# A nanobody against an NttA domain protein

The surface this nanobody initially covers is a patchwork of hydrophobic and charged side chains, drawn from the helices and a loop of its target, a T2SS substrate NttA domain-containing protein from Gammaproteobacteria. Every structure and binding outcome here is computed, and none is measured.

Target: MVKYKNLVLTCLFLTLLTISAAPKGMPKDAWLKSFMPAEVAWHCNDPKSPIKNDFKGSLAECNSKVTQLFVSCTTSVKNVSIPDVLVSRQEAIKYGSIVGECIGAYYFGGDHLKMFNAAQQKT

Starting nanobody: QVQLQESGGGLVQPGGSLRLSCAASGFTISDMYMRWYRQAPGEEREFVAFIYPLSGMTNYADSVKGRFTISRDNGKNTLYLQMNSLKPEDTAVYFCVASSRFSDESWGQGTQVTVSS

Folding the sequences together gives this model.
Amino acid sequence: MVKYKNLVLTCLFLTLLTISAAPKGMPKDAWLKSFMPAEVAWHCNDPKSPIKNDFKGSLAECNSKVTQLFVSCTTSVKNVSIPDVLVSRQEAIKYGSIVGECIGAYYFGGDHLKMFNAAQQKT
Amino acid sequence: QVQLQESGGGLVQPGGSLRLSCAASGFTISDMYMRWYRQAPGEEREFVAFIYPLSGMTNYADSVKGRFTISRDNGKNTLYLQMNSLKPEDTAVYFCVASSRFSDESWGQGTQVTVSS
């Protein structure tokens, strides 16, 4: 438990640190490649995750489902507009949070999608 | 310094209602993943309700769906749990919990809810 929590926090923290070190920021594709494993692990393993508390299948089944949602949310969902280059830690936190809530919205569906879409239109 | 203070617990008859409050200080509740957990004697802590920071989307344990409502008042920096149609099995200590993706959880001290004739 403690080892898992530290690994997830370390992966997310390392993702933020790599953005800070990049000369002109981090290209979207590079950021997504490093961010995806940590994000999937958070949704499927972290006790704070609503999906972790809801999902009935195996860890492998959760990882597969959440990976599909991650890909959809970062490539197909129009209300998730990630910049081509992330230039700051604050941008990584902002868009990481939007992606995470998009995953939750599509996982739970129904009113969750409605609320997510409404929140994005207010920005 | 992050602090969470629950209130509103008590003794109530089956079918009754209670509203729990969680006053937060040291952070803004709309920046955090806010949730309620509960723990009955001799049981593990059980997820009750969750509210997403950005969108305000909510999620509930199956055992409380349709009876409990999580909400927040960002102006008062306070999280709420409205509990209706209370049952004896809802008897527990209820905890307010806050976290971000980059921090450990912060837990309140808990408030006792007892549903009994």

Numbering runs sequentially along each chain, without an antibody scheme. All substitutions are in the binder, and each variant is built from and compared with the current lead, initially the starting nanobody.

## CDR2 and its neighbours

Q: For predicted binding, is M57S one to keep or toss?

A: Either, since predicted binding is about the same, so the lead stays. In CDR2, M57 rests against target E101, A105 and H112, while the shorter serine meets H112 and M115. Binder S55 also reaches target M115, and binder R101 hydrogen-bonds to target H43, perhaps offsetting the losses.

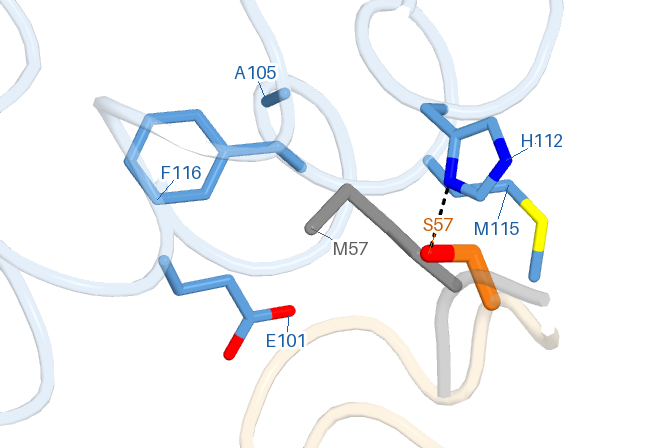
M57S near target E101, H112 and M115, with the old side chain gray, the new one orange and target residues blue. In every panel, a dashed line is a polar contact in that particular model; the text goes by what most predictions agree on, which may be fewer bonds.

Q: After Y52F/T58V, is the binder predicted to attach better?

A: No, far less well, and no reliable pose emerges. In the lead's CDR2, Y52 lies against target P50 and E101, and the T58 backbone hydrogen-bonds to target H112. Each substitution removes a hydroxyl, but their effects cannot be separated.

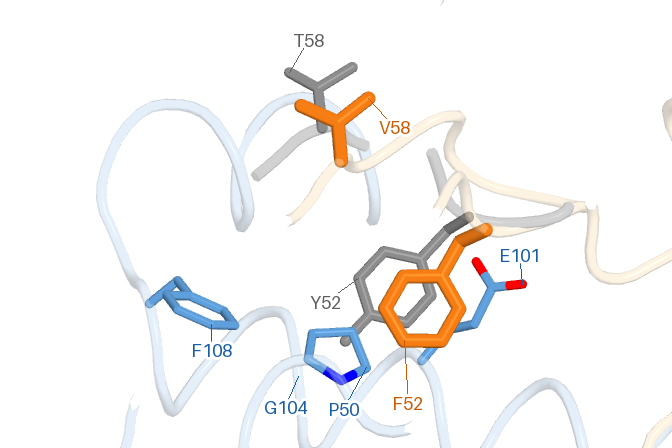
Y52F/T58V with target P50, E101 and F108.

Q: In which direction does Y33V/N59L move predicted binding?

A: Downward, with the binder's placement now uncertain. Y33 in CDR1 only grazes target W42 in the lead, while N59 in CDR2 leans on target F108. Losing the ring or the polar amide could be responsible.

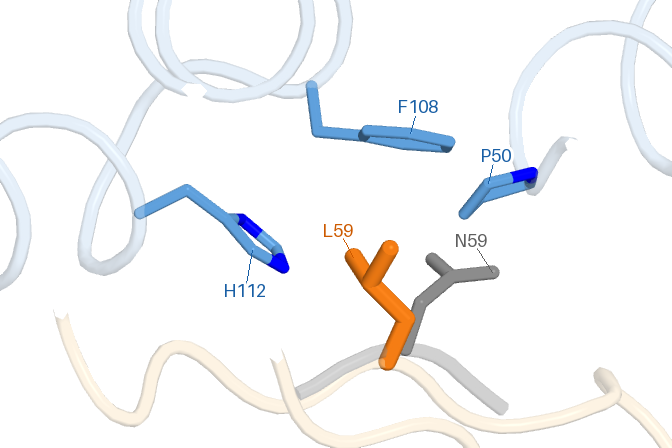
N59L with target P50, F108 and H112.

Q: Is modelled binding better after F50W, or not?

A: Not better, but about unchanged. Either ring at this CDR2 position sits against target P50, so the extra bulk seems to add little. Elsewhere, binder F102 loses touch with target I93.

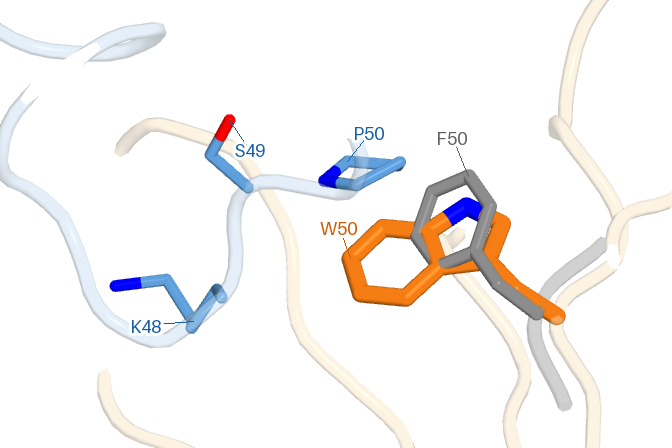
F50W beside target K48, S49 and P50.

## The edges of the interface

Q: If we introduce M32A/S100G, does predicted binding go down?

A: No, it holds steady, and the lead stays. Neither position 32 in CDR1 nor 100 in CDR3 has a lasting target contact before or after, so trimming them presumably costs little in this pose.

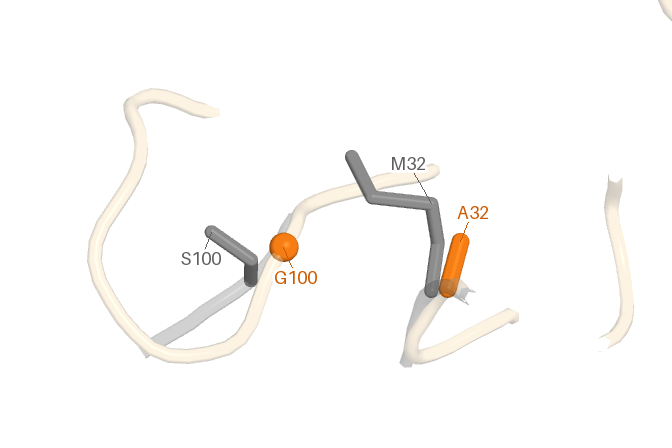
M32A/S100G, with no target residue close enough to draw.

Q: Should we keep or toss N59R/D104E?

A: Keep it: predicted binding improves, and this becomes the current lead. N59 gives up target F108, D104 in CDR3 gives up a faint touch on target L9, and neither replacement makes a steady contact.

Instead, the pose shifts. Binder R35, F50 and Y52 lose their packing on the target loop carrying K48 and P50. Binder D31 now meets target K94 and hydrogen-bonds through its backbone to target S97, while binder M32 reaches target I93. The gain may come from this repositioning, which cannot be credited to either substitution alone.

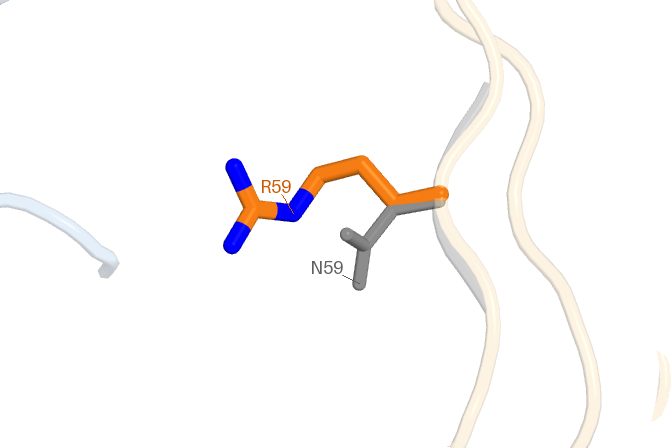
N59R, with the old binder laid onto the new pose and no target residue close enough to draw.

## The loops facing target S97 and E101

Q: Does Y33I make the binder attach better in the model?

A: No, predicted attachment is far poorer, with no dependable pose. In the current lead, Y33 lies on target S97 and hydrogen-bonds to the backbone of target E101. Isoleucine offers neither the flat ring nor the hydroxyl.

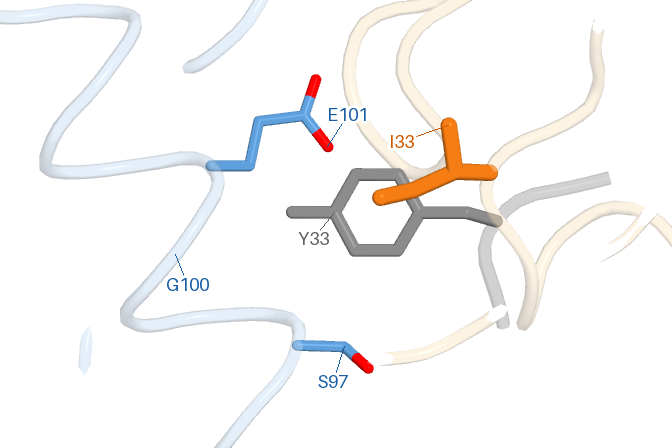
Y33I with target S97, G100 and E101.

Q: Which way does predicted binding move with Y33F?

A: Sharply downward, and the pose is again uncertain. Phenylalanine retains the ring and removes only the hydroxyl, suggesting that the hydrogen bond to the target's E101 backbone is important.

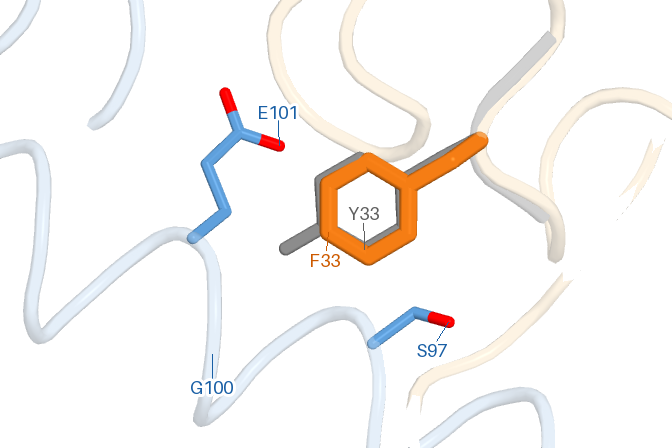
Y33F laid onto the earlier design's pose, with target S97, G100 and E101.

Q: Is computed binding better after Y52P, or not?

A: It is far worse, and the model cannot place the binder reliably. Y52 now rests on target E101 and H112. Proline removes that broad surface and restricts the backbone, which may distort CDR2.

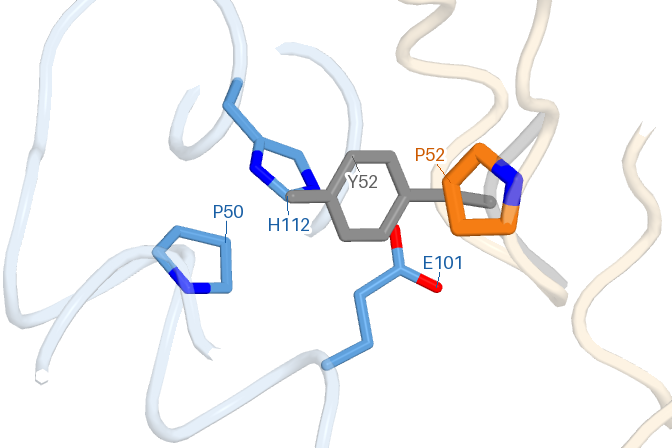
Y52P laid onto the earlier design's pose, with target P50, E101 and H112.

Q: If we introduce G26R/Y33L, does predicted binding fall?

A: Yes, steeply, leaving no trustworthy pose. G26 in CDR1 has no steady target contact, while leucine at 33 cannot make tyrosine's hydrogen bond. The other results at 33 make Y33L the likelier cause, though G26R may contribute.

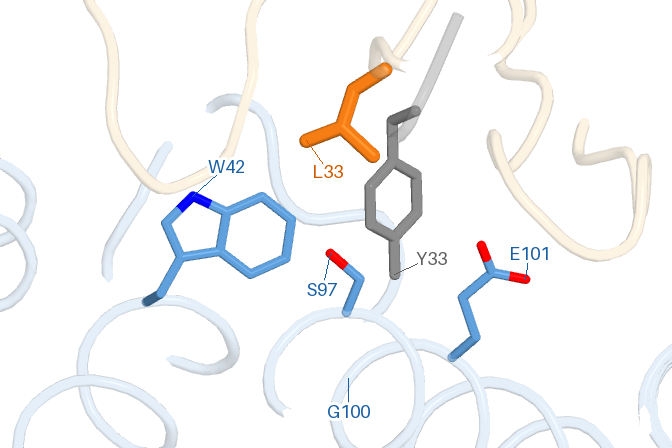
Y33L with target W42, S97, G100 and E101.

Q: Is S55K/S103W one to keep or toss?

A: Toss it: predicted binding is far worse and the pose is unresolved. S55 in CDR2 hydrogen-bonds to target E101 through both backbone and side chain, and touches target M115. Lysine may be too long for this spot, despite its complementary charge. S103 in CDR3 has no steady contact, but tryptophan's bulk could also interfere.

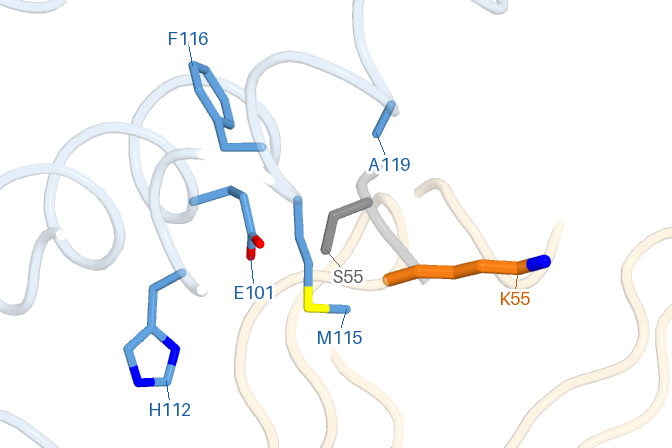
S55K with target E101, H112 and M115.

Q: After Y33R, is the binder expected to attach better?

A: No, far less well, with no convincing pose. Arginine can donate hydrogen bonds, and the target has glutamates nearby, but a flexible, charged chain apparently cannot replace a hydroxyl held in place by a ring.

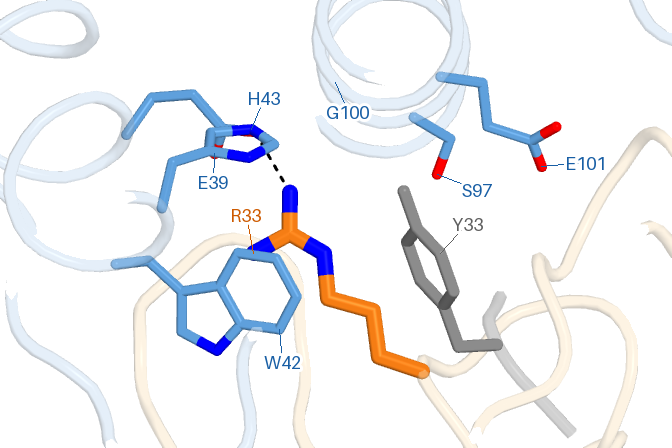
Y33R with target E39, S97 and E101.

Q: What is the direction of the predicted change in binding for L54V?

A: Upward, making this the current lead. In CDR2, L54 touches target F116, A119 and Q120. Valine trades A119 for I98 and E101 and retains the backbone hydrogen bond to E101, so the shorter side chain seems to seat more snugly. Binder M57 gains target D111, and the binder's F102 backbone bonds to target R89, although CDR3 loses its contacts with target L12 and L16.

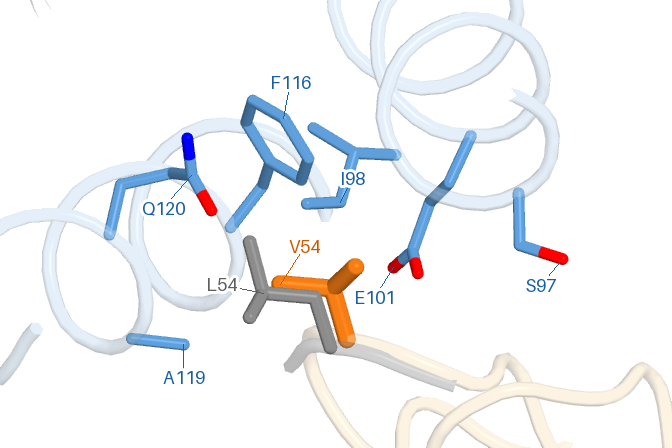
L54V with target I98, E101, F116 and Q120.

## The rim and the patch around target I93

Q: Is predicted binding better after D31P/Y52L, or not?

A: It is worse. In CDR1, P31 retains aspartate's contacts with target K94 and S97 and adds I93, but L52 holds only target E101, losing H112. Binder Y33 also loses its hydrogen bond, and binder M32 and P53 slip off target I93 and S97, respectively. New packing by binder S100 and R101 apparently fails to compensate, and neither substitution can be blamed alone.

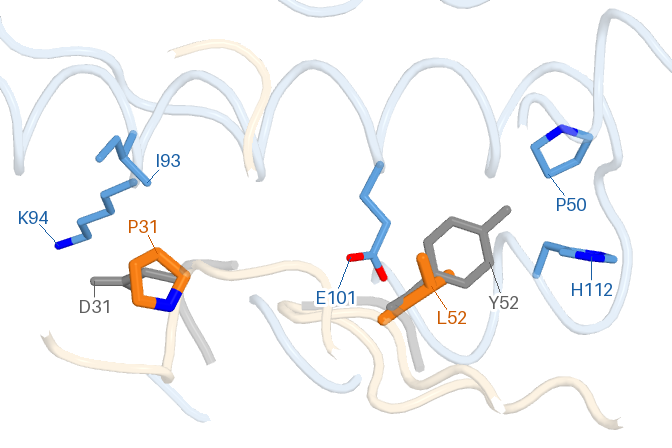
D31P/Y52L with target I93, K94, E101 and H112.

Q: If we introduce M32Y/S100D, does predicted binding go down?

A: No, it goes up, and the variant becomes the current lead. Y32 rests on target I93 as methionine did, while D100 packs against I93 where serine only brushed it and S97. Fuller coverage of I93 and a negative charge near target R89 may both help, even though binder F102 loses its backbone bond to R89.

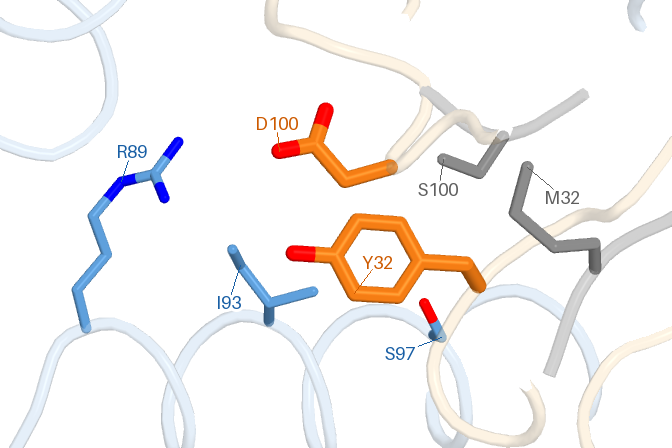
M32Y/S100D with target R89, I93 and S97.

Q: Should we keep or toss S55R/G56K?

A: Toss it, because predicted binding worsens greatly and no clear pose remains. In the lead, S55 bonds to target E101 and nestles against M115 and F116, while neighbouring G56 skims target M115. Two long, positive side chains probably crowd this turn, though their separate effects are unknown.

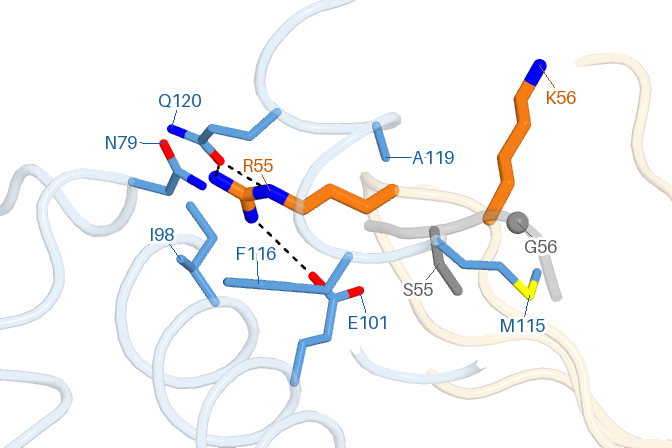
S55R/G56K with target E101, M115 and F116.

Q: Does Y32A/E104G give better modelled attachment?

A: No, it is far poorer. A32 loses tyrosine's contact with target I93, and G104 loses glutamate's slight touch on target L9. Alanine at 32 was tolerated before the pose shifted, when that position had no steady partner. Uncovering I93 may now be costly, but glycine could also loosen CDR3.

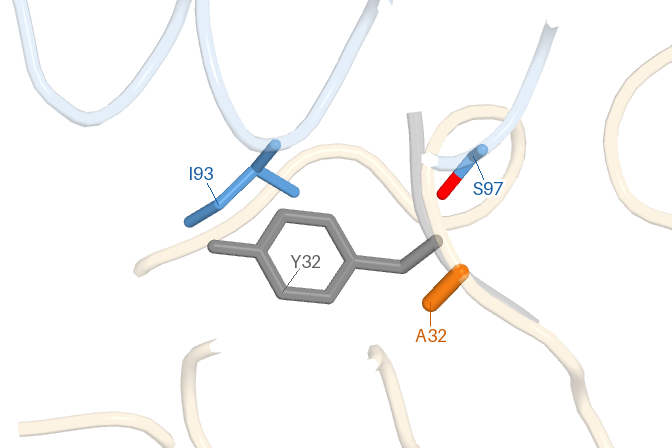
Y32A with target I93 and S97.

Q: In which direction does F27G/S103G move predicted binding?

A: Upward, so it becomes the current lead. F27 in CDR1 has no steady contact, and G27 only grazes target Q90. Position 103 swaps a light touch on target R89 for equally light ones on K5, N6 and L9. Binder R101 gains target G96, while binder E105 loses a salt bridge to target K48. These contacts do not clearly explain the gain, though the glycines may let the loops settle.

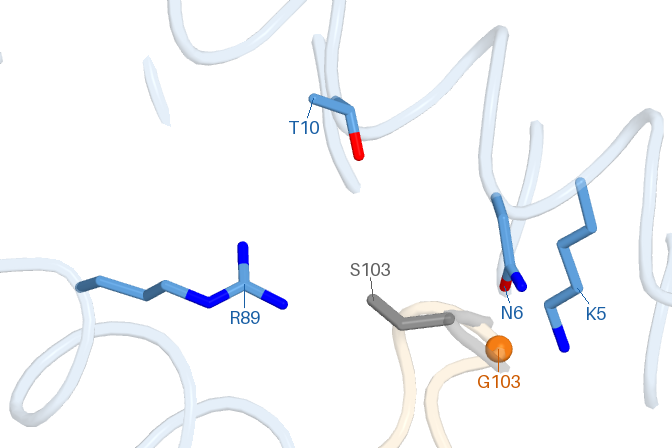
S103G with target K5, N6, T10 and R89.

## What the target wants from a binder

The best design carries F27G/M32Y/L54V/N59R/S100D/S103G/D104E. It is predicted to bind far better than the starting nanobody, with a confidently modelled interface.

Final nanobody: QVQLQESGGGLVQPGGSLRLSCAASGGTISDYYMRWYRQAPGEEREFVAFIYPVSGMTRYADSVKGRFTISRDNGKNTLYLQMNSLKPEDTAVYFCVASDRFGEESWGQGTQVTVSS

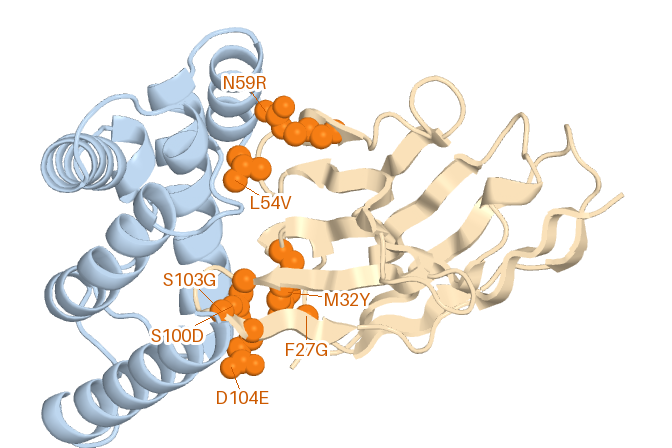
The final complex, with the target pale blue, the binder pale orange and side chains that differ from the start as orange spheres.

The predictions favor a binder built around target S97 and E101. Binder position 33 calls for tyrosine, which in the final model hydrogen-bonds to the backbone of both. CDR2 suits tyrosine at 52 against target E101 and H112, compact valine at 54 against I98 and F116, and small, polar serine at 55 bonding to E101.

Target I93 is covered by binder D31's neighbour Y32 and by D100, which in the final model also form a hydrogen bond to target Q90 and a salt bridge to target R89, respectively. Binder F102 fills a hydrophobic patch including target L9, W31, F35 and I93. Binder R101 pairs with target E39, despite lying near the like-charged K5. Neither 101 nor 102 is varied here, so their importance is inferred from contacts.

The predictions argue against replacing binder Y33, even with phenylalanine, or putting proline at 52. From paired substitutions, they also caution against other changes at 52, long positive side chains at 55, and stripping position 32 once it rests on target I93.